User: I have a nanobody design against a RelE/ParE family toxin, from a type II toxin-antitoxin system of Caulobacteraceae.

Target: MRRLDITARARRDTAAALRDSLRNFGPVAVDRYILLIEQAYADLCADPERPGARPDPEISPDLRLYPLRLSRMRVPPEDRVGRPRHIVAFRFDGATVRIVRLLHDGMDLPRRLG

Starting binder: QVQLVESGGGLVQAGGSLRLSCTASGRTVIIASMAWFRQAPGKEREFLATVDWDDGSTYYMDSVKGRFTISRDKGKNTVYLQMDSLKPEDTAVYYCTAETKLVPGLDYWGQGTQVTVSS

Here is the predicted structure of the unmutated complex.
Amino acid sequence: MRRLDITARARRDTAAALRDSLRNFGPVAVDRYILLIEQAYADLCADPERPGARPDPEISPDLRLYPLRLSRMRVPPEDRVGRPRHIVAFRFDGATVRIVRLLHDGMDLPRRLG
Amino acid sequence: QVQLVESGGGLVQAGGSLRLSCTASGRTVIIASMAWFRQAPGKEREFLATVDWDDGSTYYMDSVKGRFTISRDKGKNTVYLQMDSLKPEDTAVYYCTAETKLVPGLDYWGQGTQVTVSS
Repeated sequence: MRRLDITARARRDTAAALRDSLRNFGPVAVDRYILLIEQAYADLCADPERPGARPDPEISPDLRLYPLRLSRMRVPPEDRVGRPRHIVAFRFDGATVRIVRLLHDGMDLPRRLG
Repeated sequence: QVQLVESGGGLVQAGGSLRLSCTASGRTVIIASMAWFRQAPGKEREFLATVDWDDGSTYYMDSVKGRFTISRDKGKNTVYLQMDSLKPEDTAVYYCTAETKLVPGLDYWGQGTQVTVSS
């Protein structure tokens, strides 16, 4: 399992996503979203090439994208997020998965990453 | 999620030593640092020491510096607190915590272990 590294920008993205979840849906939703993010990062550290974790050359040639929804079913049913909207942008090497951004799927991803 | 389980607490005479252990389980890849706090009856929780999970660097509060040593074993997902030259005023519930890499200030807490130092 690779080591997890999270950039300062990705930490700010995560904080923003959790504040929005609290504001719009309350503290139970925040707890569920935290569990999903943790599961997704662990899944990428176990296998950064898992299905759905793929490059998108139109967005950035050196980043991979992974929608949070693809880790949803690995969280116990009582704690699942119903419709997760965020996408993980990350890099990896033989030792480390580096989380670069956590972006909302309604954003203009080429502009936000370019 | 991360679960933390402390062990090693108990009754010890003043001047004695104890070693506390705390083992992390679950999604431990998200741990940035681990720390020890304590809470004596009628007092607020007190931060004691922390260790960075990746590089092993440590920081201690002055009240325990020189008497307490924090260390970690990444292979066992375990943090230790070696407590030497114990005093009755060290009597408290000792808590293990883990700060995550996700967001600053997002912490997991153990249930605590009682340490009692008798005269």

How does it sit?

Reply: The structures are models, so every effect on binding described here is a prediction, not a measurement. Numbering is sequential along each chain, not by an antibody scheme.

The binder covers a helical face of the target and the neighboring N-terminal strand. In CDR1, Arg27 forms a salt bridge with target Glu38 and a hydrogen bond to Gln39, while Val29 and Ile30 lie between strand and helix. In CDR2, Asp54 pairs with target Arg3. In CDR3, Lys101 reaches the strand, and Leu102, Val103 and Leu106 rest against the helices. The binder's Tyr108 and the backbone of its Gln1 also hydrogen-bond to target Glu38.

User: Would the Leu102Trp variant be a stronger or a weaker candidate for binding?

Reply: Far weaker, the prediction suggests. Leu102 nestles against target Ile37, Glu38 and Tyr41, whereas the tryptophan variant has no reliable placement on the target. Both side chains are hydrophobic, so the likely problem is an indole too bulky for the space.

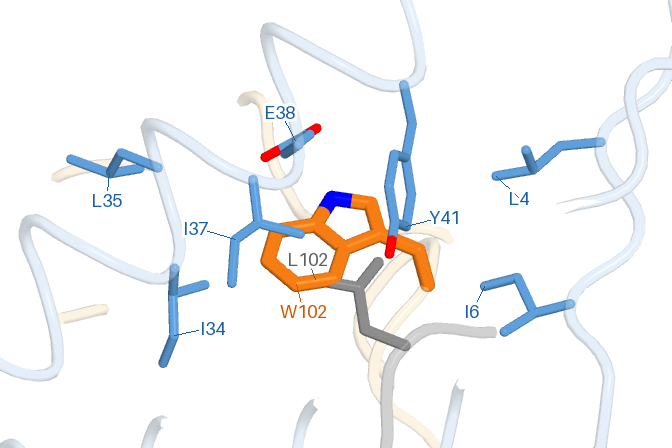
Leu102Trp near target Ile37, Glu38 and Tyr41, with the old side chain gray, the new one orange and target residues blue. Here and below, any dashes link polar atoms that lie close in one sampled model; the text follows the consensus of the predictions, so the two can differ.

User: Should Val29Ile+Asp54Gly be avoided?

Reply: Yes, predicted binding drops sharply, and the binder no longer docks convincingly. Val29 fits among target Met1, Leu4, Ala42 and Cys45, where isoleucine adds bulk. Glycine removes the carboxylate that pairs with target Arg3. Either substitution could be responsible.

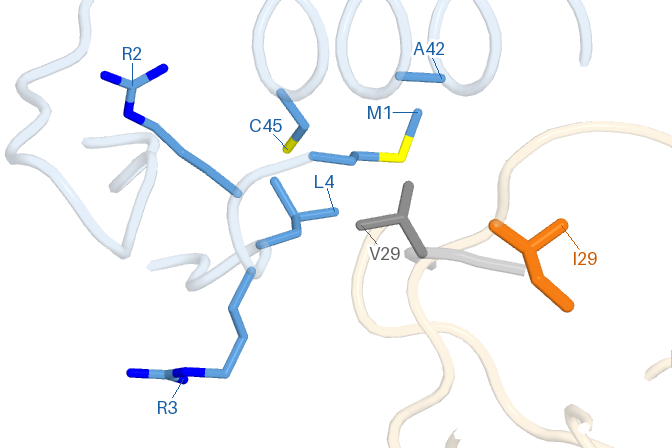
Val29Ile, overlaid on the earlier pose, near target Met1, Leu4, Ala42 and Cys45.

User: I need a binder at least as good as the incumbent. Does Leu102Asp+Tyr108Ser clear that bar?

Reply: No, it is predicted to fall far short, with no dependable binding position. Aspartate puts a negative charge beside target Glu38 and the hydrophobic Ile37. Serine is probably too short to keep Tyr108's hydrogen bond to that glutamate. This step cannot separate the two effects.

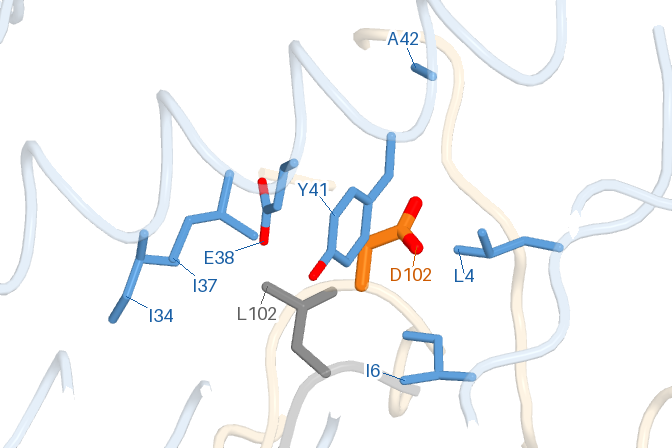
Leu102Asp, overlaid on the earlier pose, near target Ile37, Glu38 and Tyr41.

User: If we introduce Leu106Phe, should we expect the binder to improve?

Reply: No, expect no meaningful change. Leu106 leans on target Ile34, while phenylalanine makes no lasting contact, and the binder's Ile30 also loses touch with target Leu4. The Ile34 contact appears dispensable here. A tie leaves the incumbent in place, so Leu106 stays.

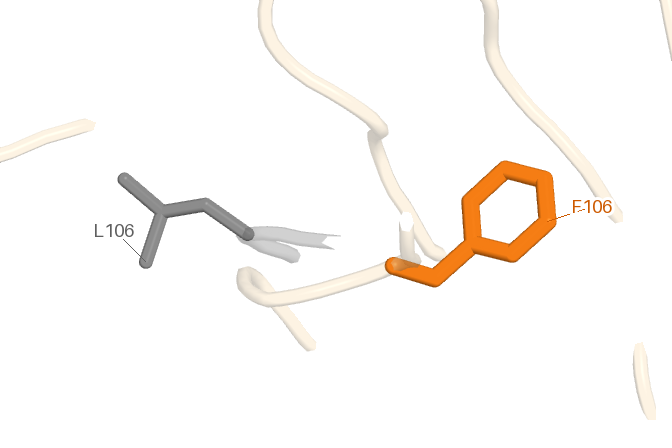
Leu106Phe, with the old binder overlaid on the new pose and no target residue near enough to draw.

User: Can you tell me whether Val29Ile+Lys101Glu damages the interface?

Reply: Yes, predicted binding suffers badly, and the complex becomes uncertain. Lys101 lies along target Leu4 and Ile6 and hydrogen-bonds to the Leu4 backbone. Glutamate might seem a better neighbor for the nearby target Arg3, but its side chain cannot donate that bond. The bulkier residue at 29 may share the blame.

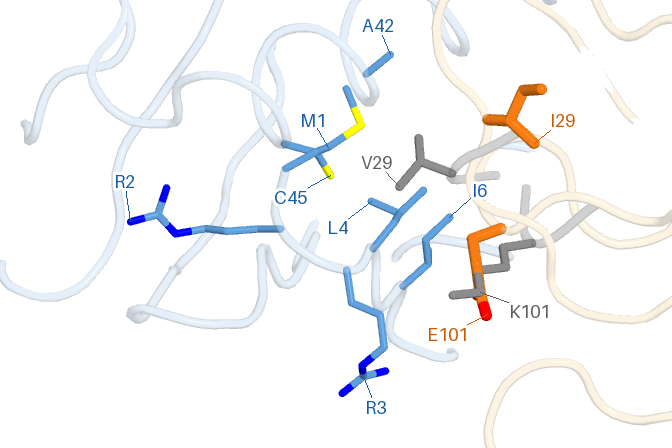
Val29Ile+Lys101Glu, overlaid on the earlier pose, near target Arg3, Leu4, Ile6 and Ala42.

User: Is Lys101Gly+Val103Ser a stronger or a weaker candidate?

Reply: Much weaker, by prediction, with no settled pose. Glycine removes the whole side chain that meets the target's strand, and serine shrinks the residue touching target Thr14. A glycine may also loosen CDR3, though no single cause is isolated.

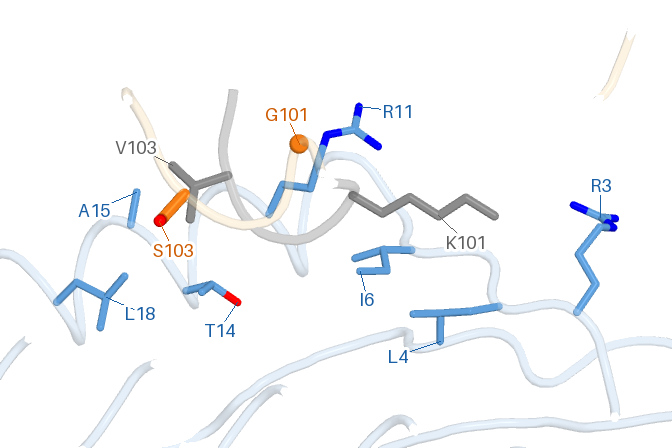
Lys101Gly+Val103Ser, overlaid on the earlier pose, near target Leu4, Ile6 and Thr14.

User: Should I steer clear of Val29Pro+Ala32Gly?

Reply: Yes, modeled binding drops. Proline gives up valine's hydrophobic niche and only grazes target Glu38. Position 32 has no consistent target contact before or after. The binder's Leu102 gains target Thr14, but the Gln1 hydrogen bond, the Asp54 salt bridge and Lys101's contact with target Ile6 all go. Either substitution could be reshaping CDR1.

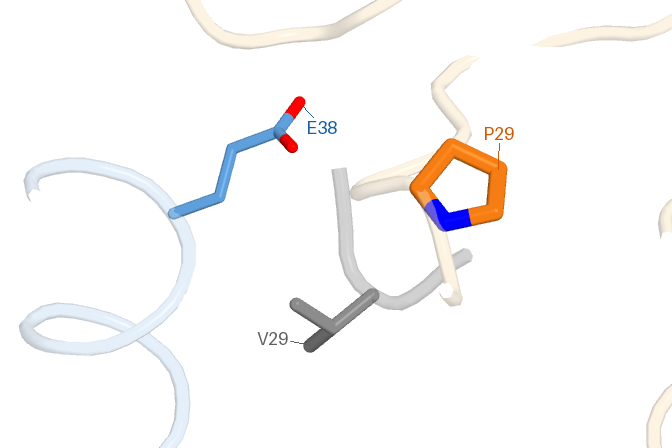
Val29Pro near target Glu38, with the old binder overlaid on the new pose.

User: Does Asp54Asn+Lys101Arg at least match the incumbent?

Reply: No, it falls well short in the prediction, and no trustworthy pose emerges. Both substitutions look conservative, yet asparagine removes the negative charge facing target Arg3, while arginine keeps a positive charge nearby in a bulkier form. Repulsion or poor fit could explain it.

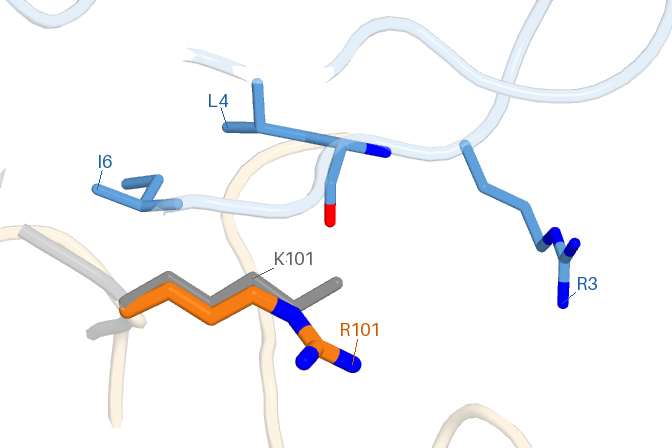
Lys101Arg near target Arg3, Leu4 and Ile6.

User: With Tyr108Trp, should we expect an improvement?

Reply: No, expect a decline. Tyr108 hydrogen-bonds to target Glu38, whereas tryptophan merely brushes it. The indole has a donor of its own, but apparently cannot place it where the tyrosine hydroxyl sits.

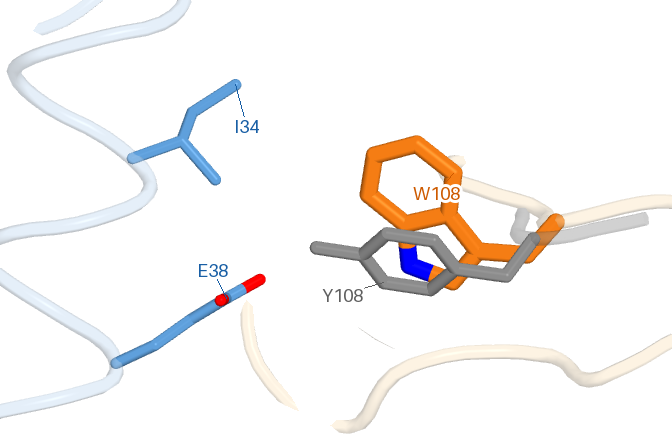
Tyr108Trp near target Ile34 and Glu38.

User: Does Arg27Ala+Leu102Val damage the interface?

Reply: No, it is predicted to benefit binding, and it becomes the incumbent. Alanine gives up the bonds to target Glu38 and Gln39 and only skims Glu38 and Ala42. Val102 keeps leucine's partners, target Ile37, Glu38 and Tyr41, and the binder's Val103 gains target Ile34.

Meanwhile the Gln1 hydrogen bond, the Asp54 salt bridge and Lys101's contact with target Ile6 disappear, so the contacts alone do not explain the gain. A smaller residue may let the binder seat better, but neither substitution can take sole credit.

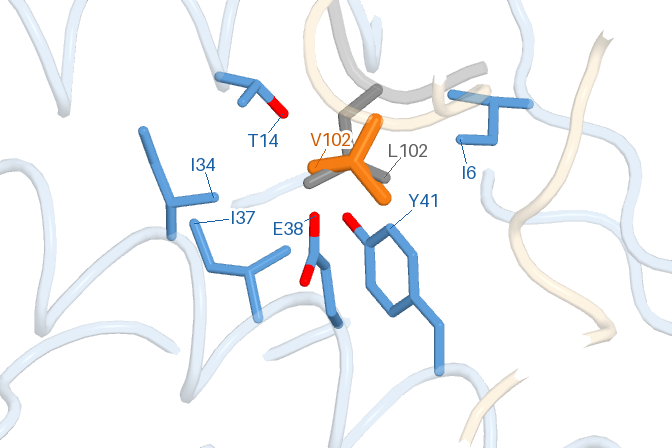
Leu102Val near target Ile37, Glu38 and Tyr41.

User: On this new incumbent, would Asp54Asn be stronger or weaker?

Reply: Weaker, the model indicates. Asp54 now only brushes target Arg3, and asparagine loses even that. The binder's Gln1 regains its bond to target Glu38, but Val102 loses target Ile37. Since the two side chains are similar in size, the negative charge may help even without a salt bridge.

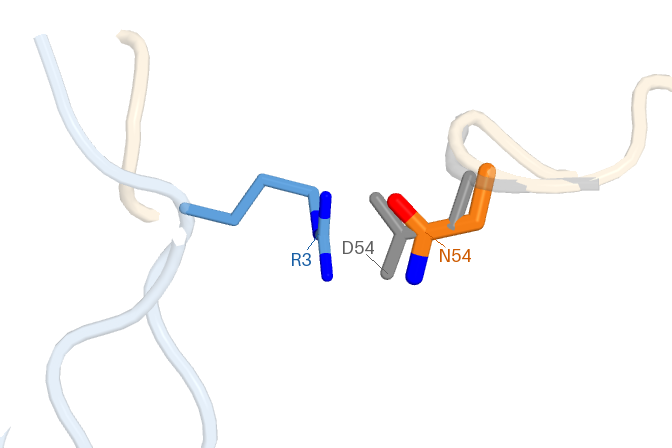
Asp54Asn near target Arg3.

User: Is Lys101Val one to avoid?

Reply: Yes, predicted binding falls steeply, and the binder finds no convincing position. Valine is short and branched, and its side chain cannot hydrogen-bond to the backbone of target Leu4. This substitution stands alone, so it points to the lysine itself, probably its reach and its amino group.

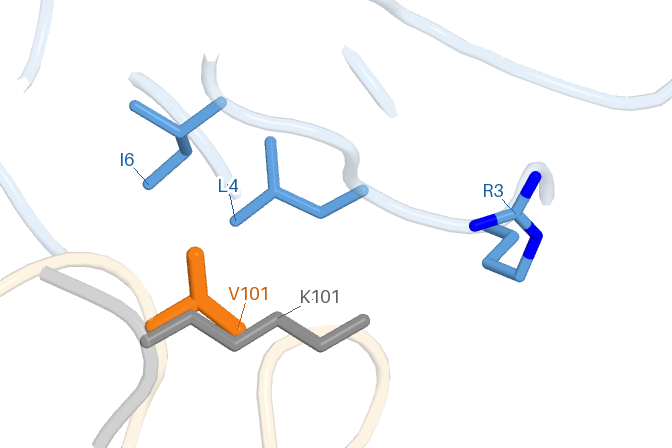
Lys101Val, overlaid on the earlier pose, near target Arg3, Leu4 and Ile6.

User: Does Ala27Trp+Ile30Asp hold its own against the incumbent?

Reply: No, it is predicted to fall far behind, without a credible docked structure. Tryptophan adds a large ring where alanine just reaches the target's helix. Aspartate replaces Ile30's nonpolar contact with target Leu4 and Glu38 by a charge that the glutamate should repel. Both are plausible causes.

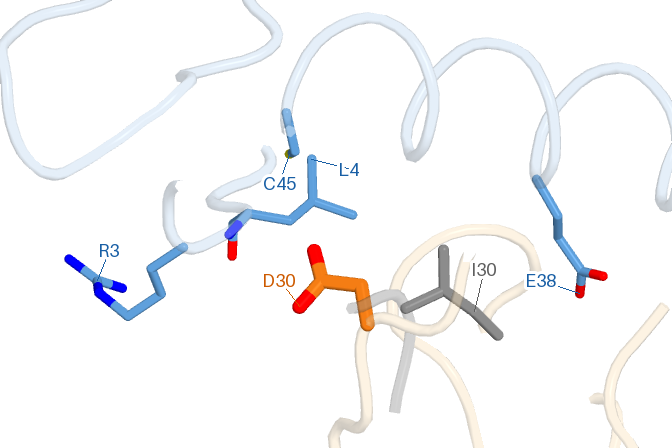
Ile30Asp, overlaid on the earlier pose, near target Leu4 and Glu38.

User: Should we expect Lys101Phe+Val102Gln to improve the binder?

Reply: No, expect a large decline, with the pose left unresolved. Phenylalanine offers hydrophobic surface to target Leu4 but no side-chain donor for its backbone. Glutamine brings a longer, polar side chain against target Ile37 and Tyr41. Their shares of the loss are unknown.

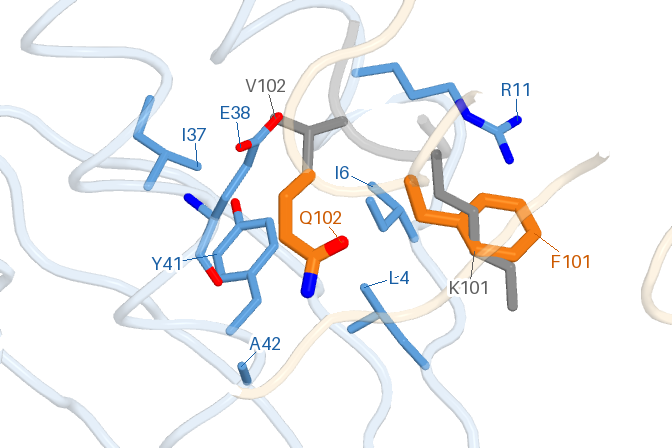
Lys101Phe+Val102Gln, overlaid on the earlier pose, near target Leu4, Ile37 and Tyr41.

User: Would Ile30Leu+Val102Ser harm the interface?

Reply: Yes, modeled binding suffers severely, and the placement becomes unreliable. Leucine stays hydrophobic but changes the branching against target Leu4 and Glu38. Serine offers little nonpolar surface to target Ile37 and Tyr41. Smallness alone may not suffice at 102, although the leucine could also be at fault.

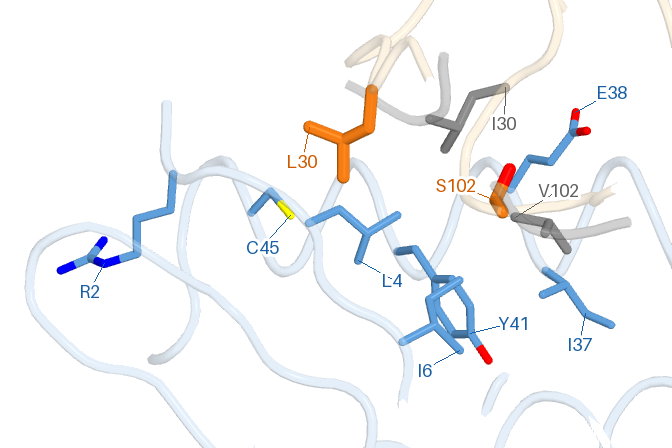
Ile30Leu+Val102Ser, overlaid on the earlier pose, near target Leu4, Ile37, Glu38 and Tyr41.

User: Is Asp54Ser a stronger or a weaker candidate?

Reply: Weaker, according to the prediction. Serine loses aspartate's light contact with target Arg3, and the binder's Ile30 slips off target Leu4. As with asparagine, a neutral polar group seems unable to stand in for the charge.

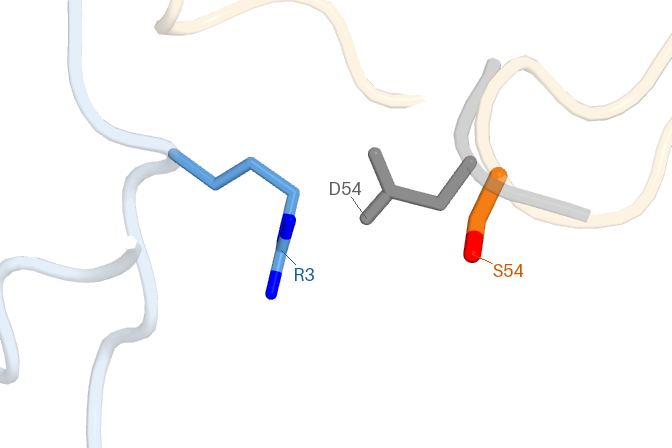
Asp54Ser near target Arg3.

User: Should Val29Thr+Val102Asn be avoided?

Reply: Yes, computed binding drops heavily, and no clear pose remains. In the incumbent, Val29 meets target Arg3, Ala42 and Cys45, and Val102 meets target Ile37, Glu38 and Tyr41. Both substitutions roughly preserve size while adding polarity, which suggests that at least one site needs a nonpolar occupant.

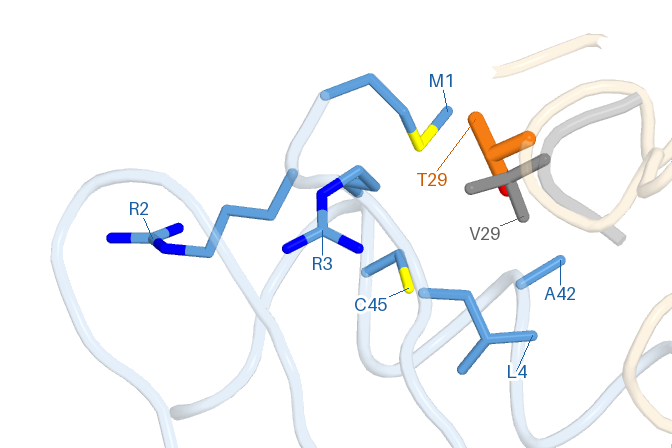
Val29Thr, overlaid on the earlier pose, near target Arg3, Ala42 and Cys45.

User: Does Val29Ile by itself clear the incumbent's bar?

Reply: No, it is predicted to fall short. Isoleucine keeps target Ala42 and Cys45 and trades Arg3 for Met1, while the binder's Gln1 loses target Leu35. The extra carbon may nudge the binder out of its seat. It could also have contributed to the earlier paired losses.

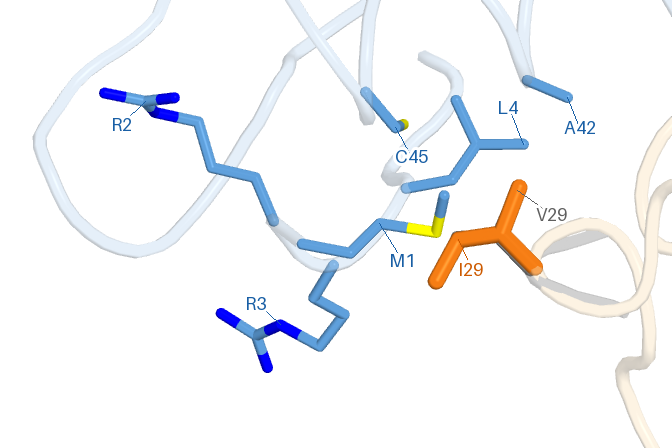
Val29Ile near target Met1, Arg3, Ala42 and Cys45.

User: If we introduce Thr100Ser, should the binder improve?

Reply: Yes, improvement is expected, and this variant becomes the incumbent. Thr100, in CDR3, only grazes target Glu38, whereas serine hydrogen-bonds to it. Losing the methyl group probably frees the hydroxyl to turn toward the carboxylate.

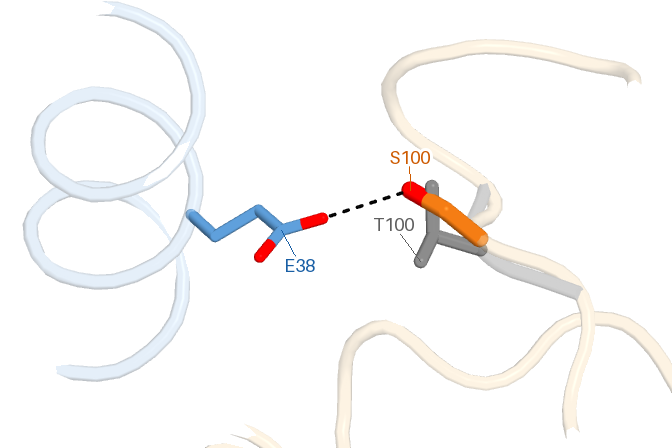
Thr100Ser near target Glu38.

User: Which design comes out best overall?

Reply: The one carrying Arg27Ala+Thr100Ser+Leu102Val. It is predicted to bind far better than the start, though confidence in its modeled interface is only moderate.

Final binder: QVQLVESGGGLVQAGGSLRLSCTASGATVIIASMAWFRQAPGKEREFLATVDWDDGSTYYMDSVKGRFTISRDKGKNTVYLQMDSLKPEDTAVYYCTAESKVVPGLDYWGQGTQVTVSS

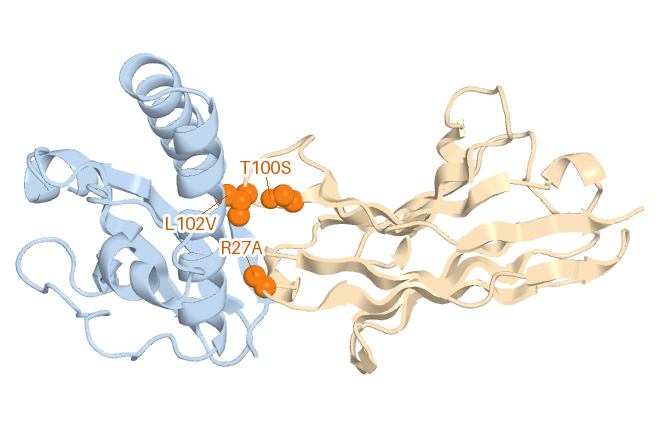
The whole final complex, with the target pale blue, the binder pale orange and the side chains that differ from the start as orange spheres.

User: What does this target want from a binder?

Reply: The predictions favor compact hydrophobic side chains and well-placed hydrogen-bond donors. Valine suits binder position 29, among target Met1, Arg3, Leu4, Ala42 and Cys45, and position 102, against target Ile37, Glu38 and Tyr41. The binder's Ile30 spans target Leu4 and Glu38, while Val103 and Leu106 cover target Ile34.

Target Glu38 is the polar hub, accepting hydrogen bonds from the binder's Ser100 and Tyr108, though the salt bridge from Arg27 appears expendable. At the target's strand, the predictions favor Lys101 for its bond to the Leu4 backbone, despite the like charge of Arg3. They also favor keeping Asp54, even when its direct contact is faint.

They argue against extra bulk at 29 and 102, tryptophan at 108, neutral replacements at 54 and giving up the lysine at 101. Polar or charged residues at 29, 30 and 102 also look unfavorable, but that evidence comes only from paired substitutions.